The target, a thermonuclease family protein from Mesorhizobium: MTIGVLAFATPKVPKAVPKLAEIKDIKGRLTVLTANSFEVDGTSIVLCGVRPSGTTSAEKVAHSVRLSYENAYVKCKPVGGGTPCDGKTVATLGRFIVAQCKIDGALDLATALTESGFLCGTIPVYKSC

The starting design, a 63-residue minibinder: QRYSPDEILDFEQFKEYIEEIAEEYARRGGSSDDFLLIEAYNEFNAQFDAGEIERAFNEVMAR

Predicted structure:
Amino acid sequence: MTIGVLAFATPKVPKAVPKLAEIKDIKGRLTVLTANSFEVDGTSIVLCGVRPSGTTSAEKVAHSVRLSYENAYVKCKPVGGGTPCDGKTVATLGRFIVAQCKIDGALDLATALTESGFLCGTIPVYKSC
Amino acid sequence: QRYSPDEILDFEQFKEYIEEIAEEYARRGGSSDDFLLIEAYNEFNAQFDAGEIERAFNEVMAR
Repeated sequence: MTIGVLAFATPKVPKAVPKLAEIKDIKGRLTVLTANSFEVDGTSIVLCGVRPSGTTSAEKVAHSVRLSYENAYVKCKPVGGGTPCDGKTVATLGRFIVAQCKIDGALDLATALTESGFLCGTIPVYKSC
Repeated sequence: QRYSPDEILDFEQFKEYIEEIAEEYARRGGSSDDFLLIEAYNEFNAQFDAGEIERAFNEVMAR
């Protein structure tokens, strides 16, 4: 059963969620906050469609992500929260913008992190655990 | 934990699970609601969007 759909019988977009056209792409050097959240040009970002695996401590995963990607130049596109990451609705999670980020204009960060095993996809486009 | 994330059947069960996460985080000495909210997102973003997760989180954290 698709529990999430039934549990949220209100299909309307929450009033507090900004529309996609109101939030521009965020560019800058990446500061790693957690395994899947970052700061870029003063904006807090959480990656859409991924989570830590749970089999390795979140601190160790964040450390590995930092060794590989700290200070990398990224462009982050705000997208809809969770699923799907299709860009139709911008979602926030507290102060975080839910986004997809590319390194040097080419490598999708969530793809790199799920392919390396640091994170698990929660949507079909990313490798699941 | 009373429920696993893949056993959540409705919004009230979801809120109960958020409460368990918040209690565990407080027990470990955590102090930032922002990072506890990220924990909730990590547990539930396969099932719920970020707005739904934040709403449930806020309802649990309110007194």

The site spans target strands and adjoining loops. From the binder's second helix, F35, L37, I38 and Y41 cover a largely nonpolar surface formed by target T34, V46, L93 and F96. Binder D34 pairs with target R95, while binder Y41, N42 and N45 make hydrogen bonds along the site. From the third helix, A50 and E54 rest against target L93. All structures and binding effects are computed predictions, and experiments might show otherwise.

## Round 1: N45Q

The N45Q substitution is predicted to compromise affinity severely. In a binder loop, N45 hydrogen-bonds to the target's V50 backbone and to T122, against which it also packs. Glutamine keeps the amide but adds a methylene, which may spoil this fit. The variant has no reliable pose, so the starting sequence remains the working design.

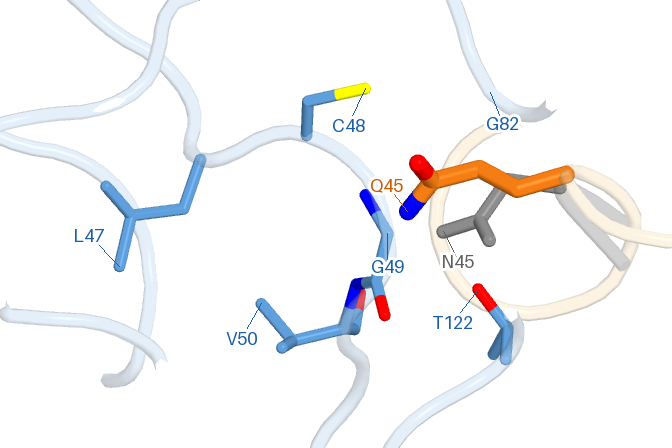
N45Q overlaid on the earlier pose, with the old side chain gray, the new one orange, and target residues, including V50 and T122, blue. Dashes in these pictures mark polar contacts in a single prediction; the discussion ignores those that don't recur across predictions.

## Round 2: D10S

For D10S, the prediction is essentially unchanged binding. Neither side chain at this loop position makes lasting contact with the target, so the charge appears dispensable. The substitution is not kept.

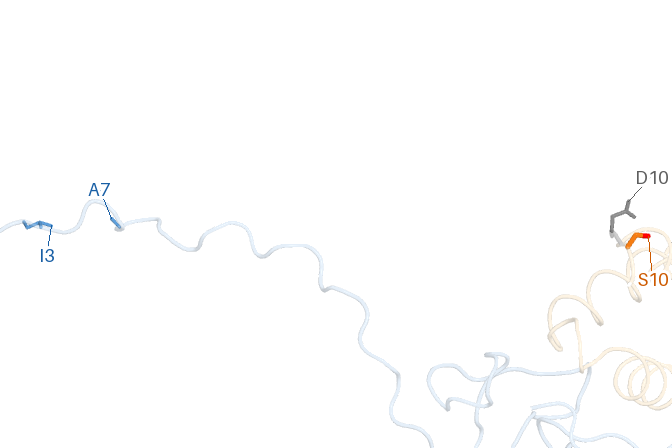
D10S with target I3 and A7.

## Round 3: D34E

The D34E variant is expected to bind more weakly than the working design and is set aside. Glutamate preserves the salt bridge and packing with target R95 but loses aspartate's contact with target F96. The shorter acid probably fits this pair better.

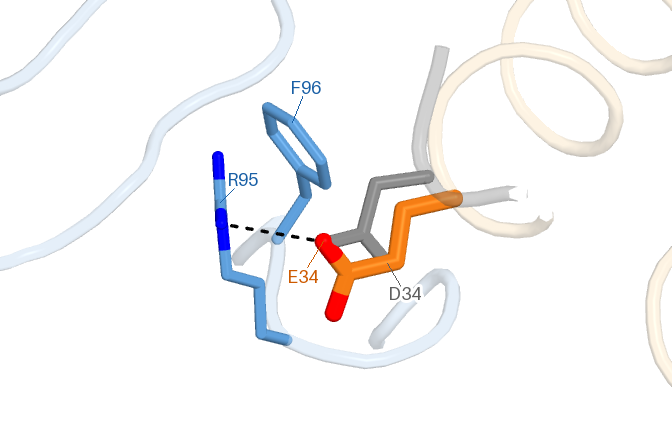
D34E with target R95 and F96.

## Round 4: I38P

Versus the working design, I38P is predicted to be a much weaker binder and is dropped. I38 lies against target V46 and F96, whereas the variant cannot be placed with confidence. Proline likely both removes hydrophobic packing and disrupts the second helix, since it lacks a backbone NH.

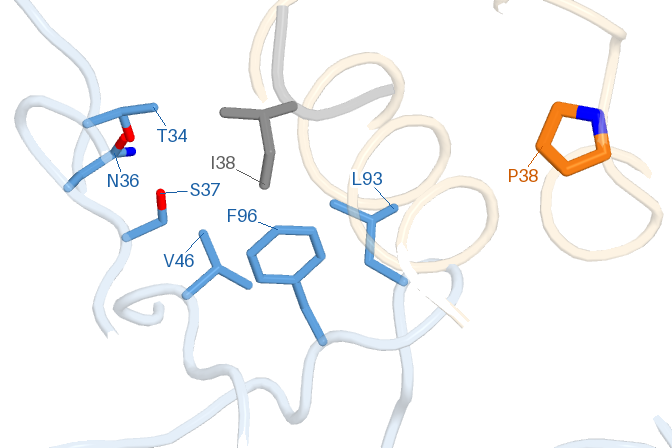
I38P overlaid on the earlier pose, with target V46, L93 and F96.

## Round 5: L9G

With L9G in place, modelled binding stays about the same. The pose shifts, but neither leucine nor glycine in this loop steadily engages the target. The working design keeps L9.

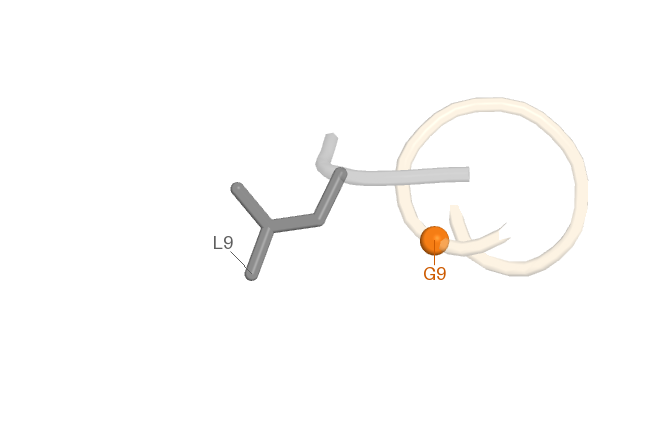
L9G, with the earlier binder overlaid on the new pose and no target residue near enough to draw.

## Round 6: N45Y

The N45Y substitution sharply reduces predicted affinity and is discarded. No dependable pose emerges. A bulky aromatic ring is presumably unable to reproduce the small amide's hydrogen bonds to target V50 and T122.

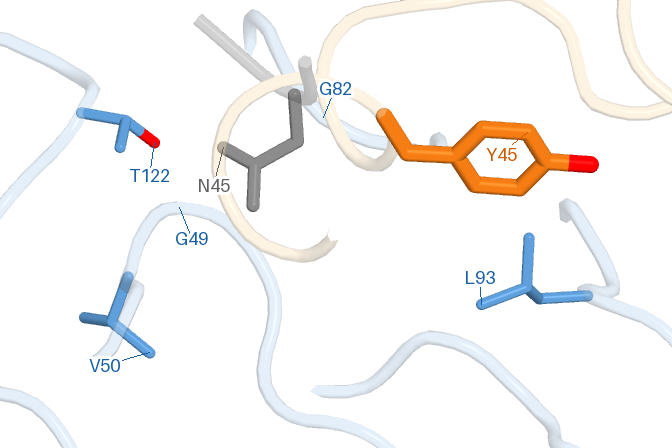
N45Y overlaid on the earlier pose, with target G49, V50 and T122.

## Round 7: E54T

For E54T, computed binding is about the same. Glutamate packs against target L93 and hydrogen-bonds to the G94 backbone, while threonine bonds instead to the target's T92 backbone. The new interaction may offset the losses, but the substitution is not carried forward.

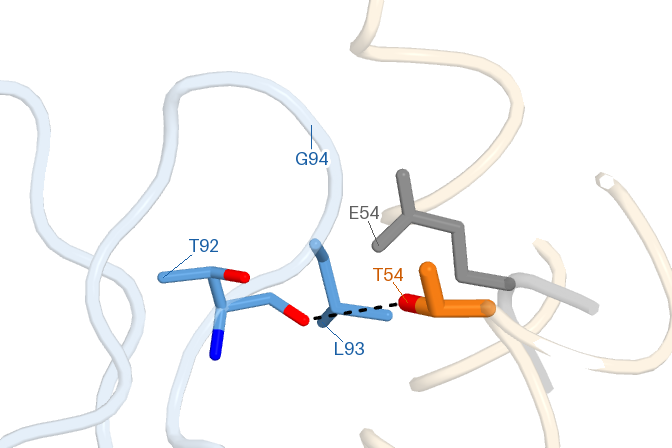
E54T with target T92, L93 and G94.

## Round 8: L37W

The L37W variant is expected to show weaker binding than the working design and is not kept. Tryptophan still contacts target L93, but the pose shifts. Binder D34 loses target F96, and binder A50 and E54 leave target L93, the former for V98 and the latter for A91 and the T92 backbone. The larger ring seems to push the binder into a less favorable position.

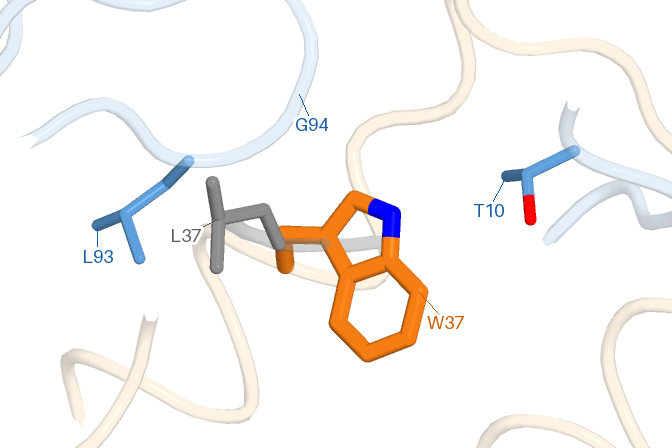
L37W, with the earlier binder overlaid on the new pose, and target T10, L93 and G94.

## Round 9: N45K

Compared with the working design, N45K is predicted to bind far more weakly, and N45 stays. The variant's placement is too uncertain to assign contacts. Lysine is long, charged and unable to accept side-chain hydrogen bonds, so it probably cannot replace asparagine beside target V50 and T122.

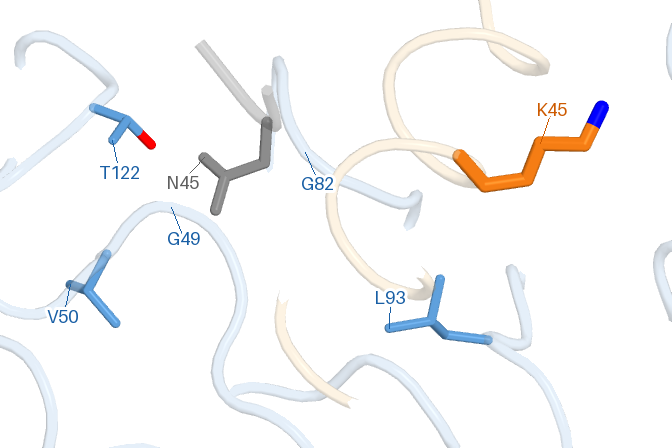
N45K overlaid on the earlier pose, with target G49, V50 and T122.

## Round 10: F11Y

With F11Y in place, predicted binding improves, and this variant becomes the working design. The substitution adds a hydroxyl in the first helix. Neither residue touches the target consistently, so the contacts do not explain the gain.

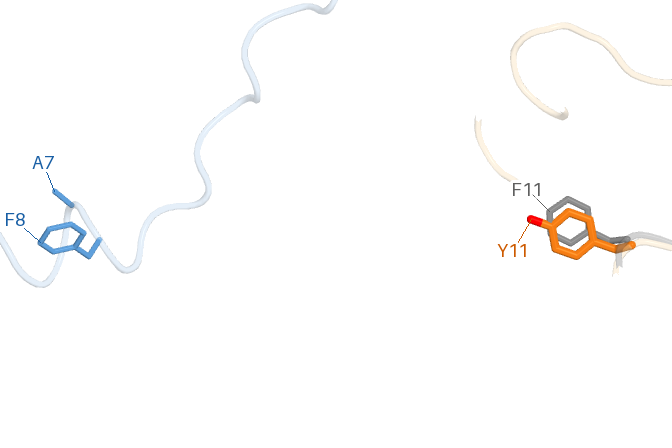
F11Y with target A7 and F8.

## Round 11: N45Q

Now alongside Y11, N45Q again causes a large loss of predicted affinity and is discarded. Asparagine's defined contacts with target V50 and T122 give way to an uncertain pose, suggesting that Y11 does not compensate for the longer amide.

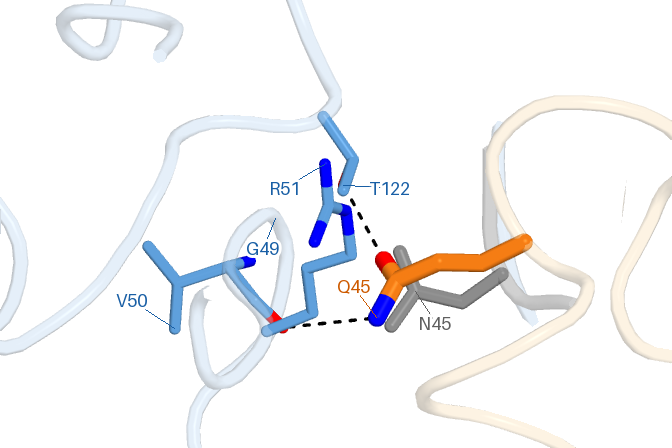
N45Q with target V50, R51 and T122.

## Round 12: A50P

For A50P, the prediction is stronger binding, and it joins F11Y in the working design. Alanine contacts target L93, whereas proline sits against target A91 and V98. Its nonpolar ring may suit that patch better. Position 50 also lies at the start of the third helix, where proline is generally easier to accommodate than in mid-helix.

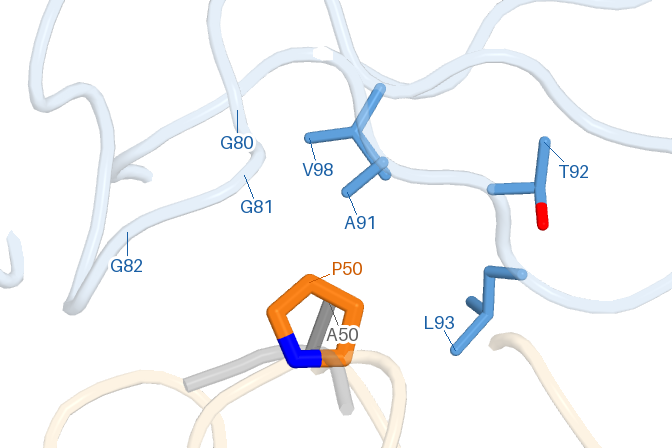
A50P with target A91, L93 and V98.

## Round 13: N45Q

With Y11 and P50 present, N45Q is expected to bind more weakly than the working design, though the penalty is smaller than before. Glutamine now retains the interactions with target V50 and T122. Nearby, binder A46 loses target T122 and binder N42 gains target R51. The extra length apparently comes at a cost to local fit, and N45 is retained.

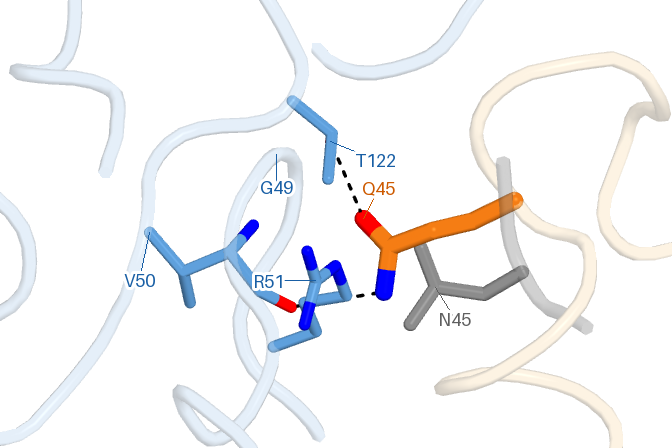
N45Q with target G49, V50, R51 and T122.

## Round 14: Y41F

Versus the working design, Y41F is a far weaker predicted binder and is dropped. The ring still packs against target V46 and L93, but the hydrogen bond to the target's L47 backbone disappears with the hydroxyl. Binder N45 also loses its hold on target V50 and T122, although binder P50 gains target G81. The hydroxyl therefore seems to help position the neighboring polar contacts.

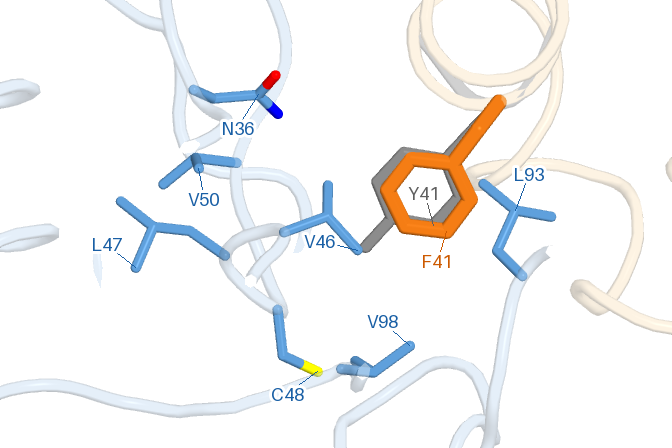
Y41F with target V46, L47, V50 and L93.

## Round 15: G51N

With G51N in place, modelled binding weakens, so G51 stays. Glycine has no persistent target contact, and asparagine only grazes target A91. Binder Y41 gains a hydrogen bond to the target's G49 backbone, and binder P50 gains target L93. These added contacts leave the decline unexplained.

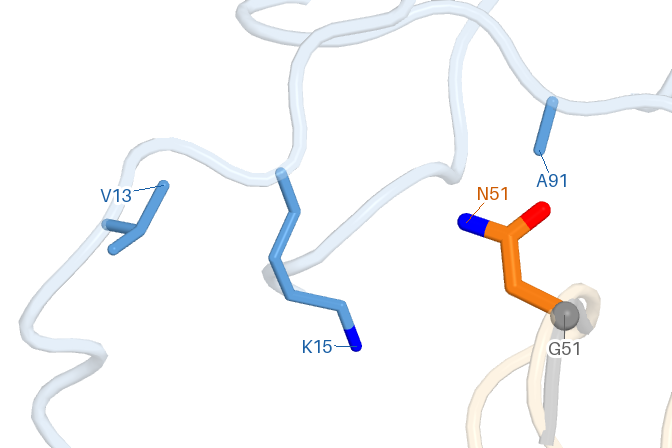
G51N with target V13, K15 and A91.

## Round 16: E54Q

The E54Q substitution lowers predicted affinity and is not adopted. Glutamine keeps the hydrogen bond to the target's G94 backbone but loses packing against L93. Elsewhere, binder D34 and Y41 gain hydrogen bonds to the backbones of target R95 and G49, respectively, and binder P50 gains target L93. The cause is unclear, because E54T also loses the charge and the L93 contact without an evident penalty in the starting design.

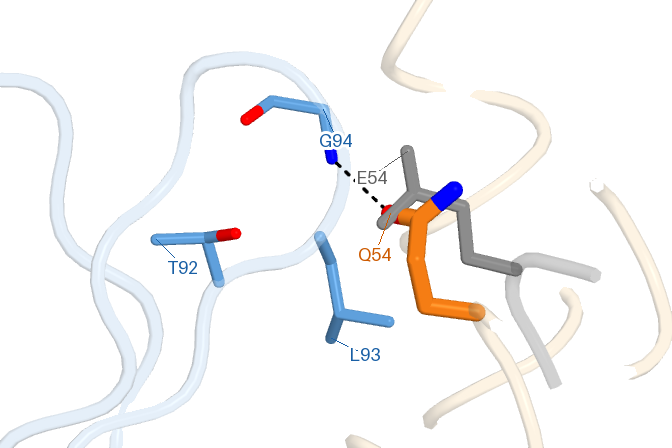
E54Q with target T92, L93 and G94.

## Final design

The best design carries F11Y and A50P and is predicted to bind far better than the starting design, with a confidently modelled interface: QRYSPDEILDYEQFKEYIEEIAEEYARRGGSSDDFLLIEAYNEFNAQFDPGEIERAFNEVMAR

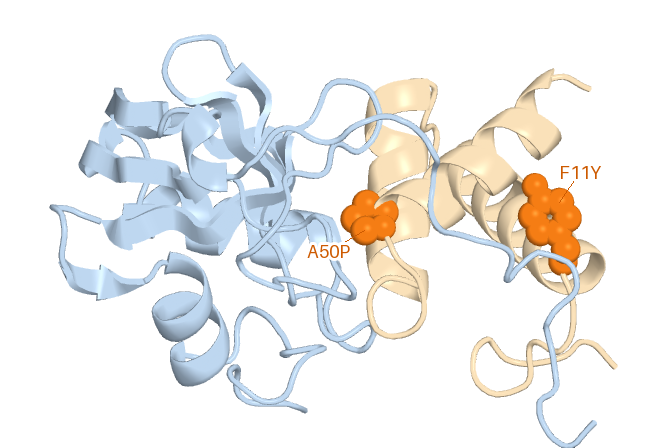
The final complex, with the target pale blue, the binder pale orange, and the side chains introduced by F11Y and A50P as orange spheres.

The predictions favor a helix that lays nonpolar side chains (binder F35, L37, I38 and Y41) across target L33, T34, V46, L93 and F96, with precisely placed polar groups alongside. Position 41 calls for tyrosine, whose hydroxyl reaches the target's L47 backbone. Position 45 calls for asparagine's short amide beside target V50 and T122, and position 34 prefers aspartate against target R95. Binder N42 hydrogen-bonds to target N36 but, like F35, is untested by substitution.

Proline is favored at binder position 50, against target A91 and V98, and tyrosine at 11 for reasons the contacts do not reveal. In the starting design, L9G, D10S and E54T are tolerated. The predictions disfavor longer or bulkier replacements at 34, 37 and 45, proline at 38, asparagine at 51, glutamine at 54, and removal of the Y41 hydroxyl.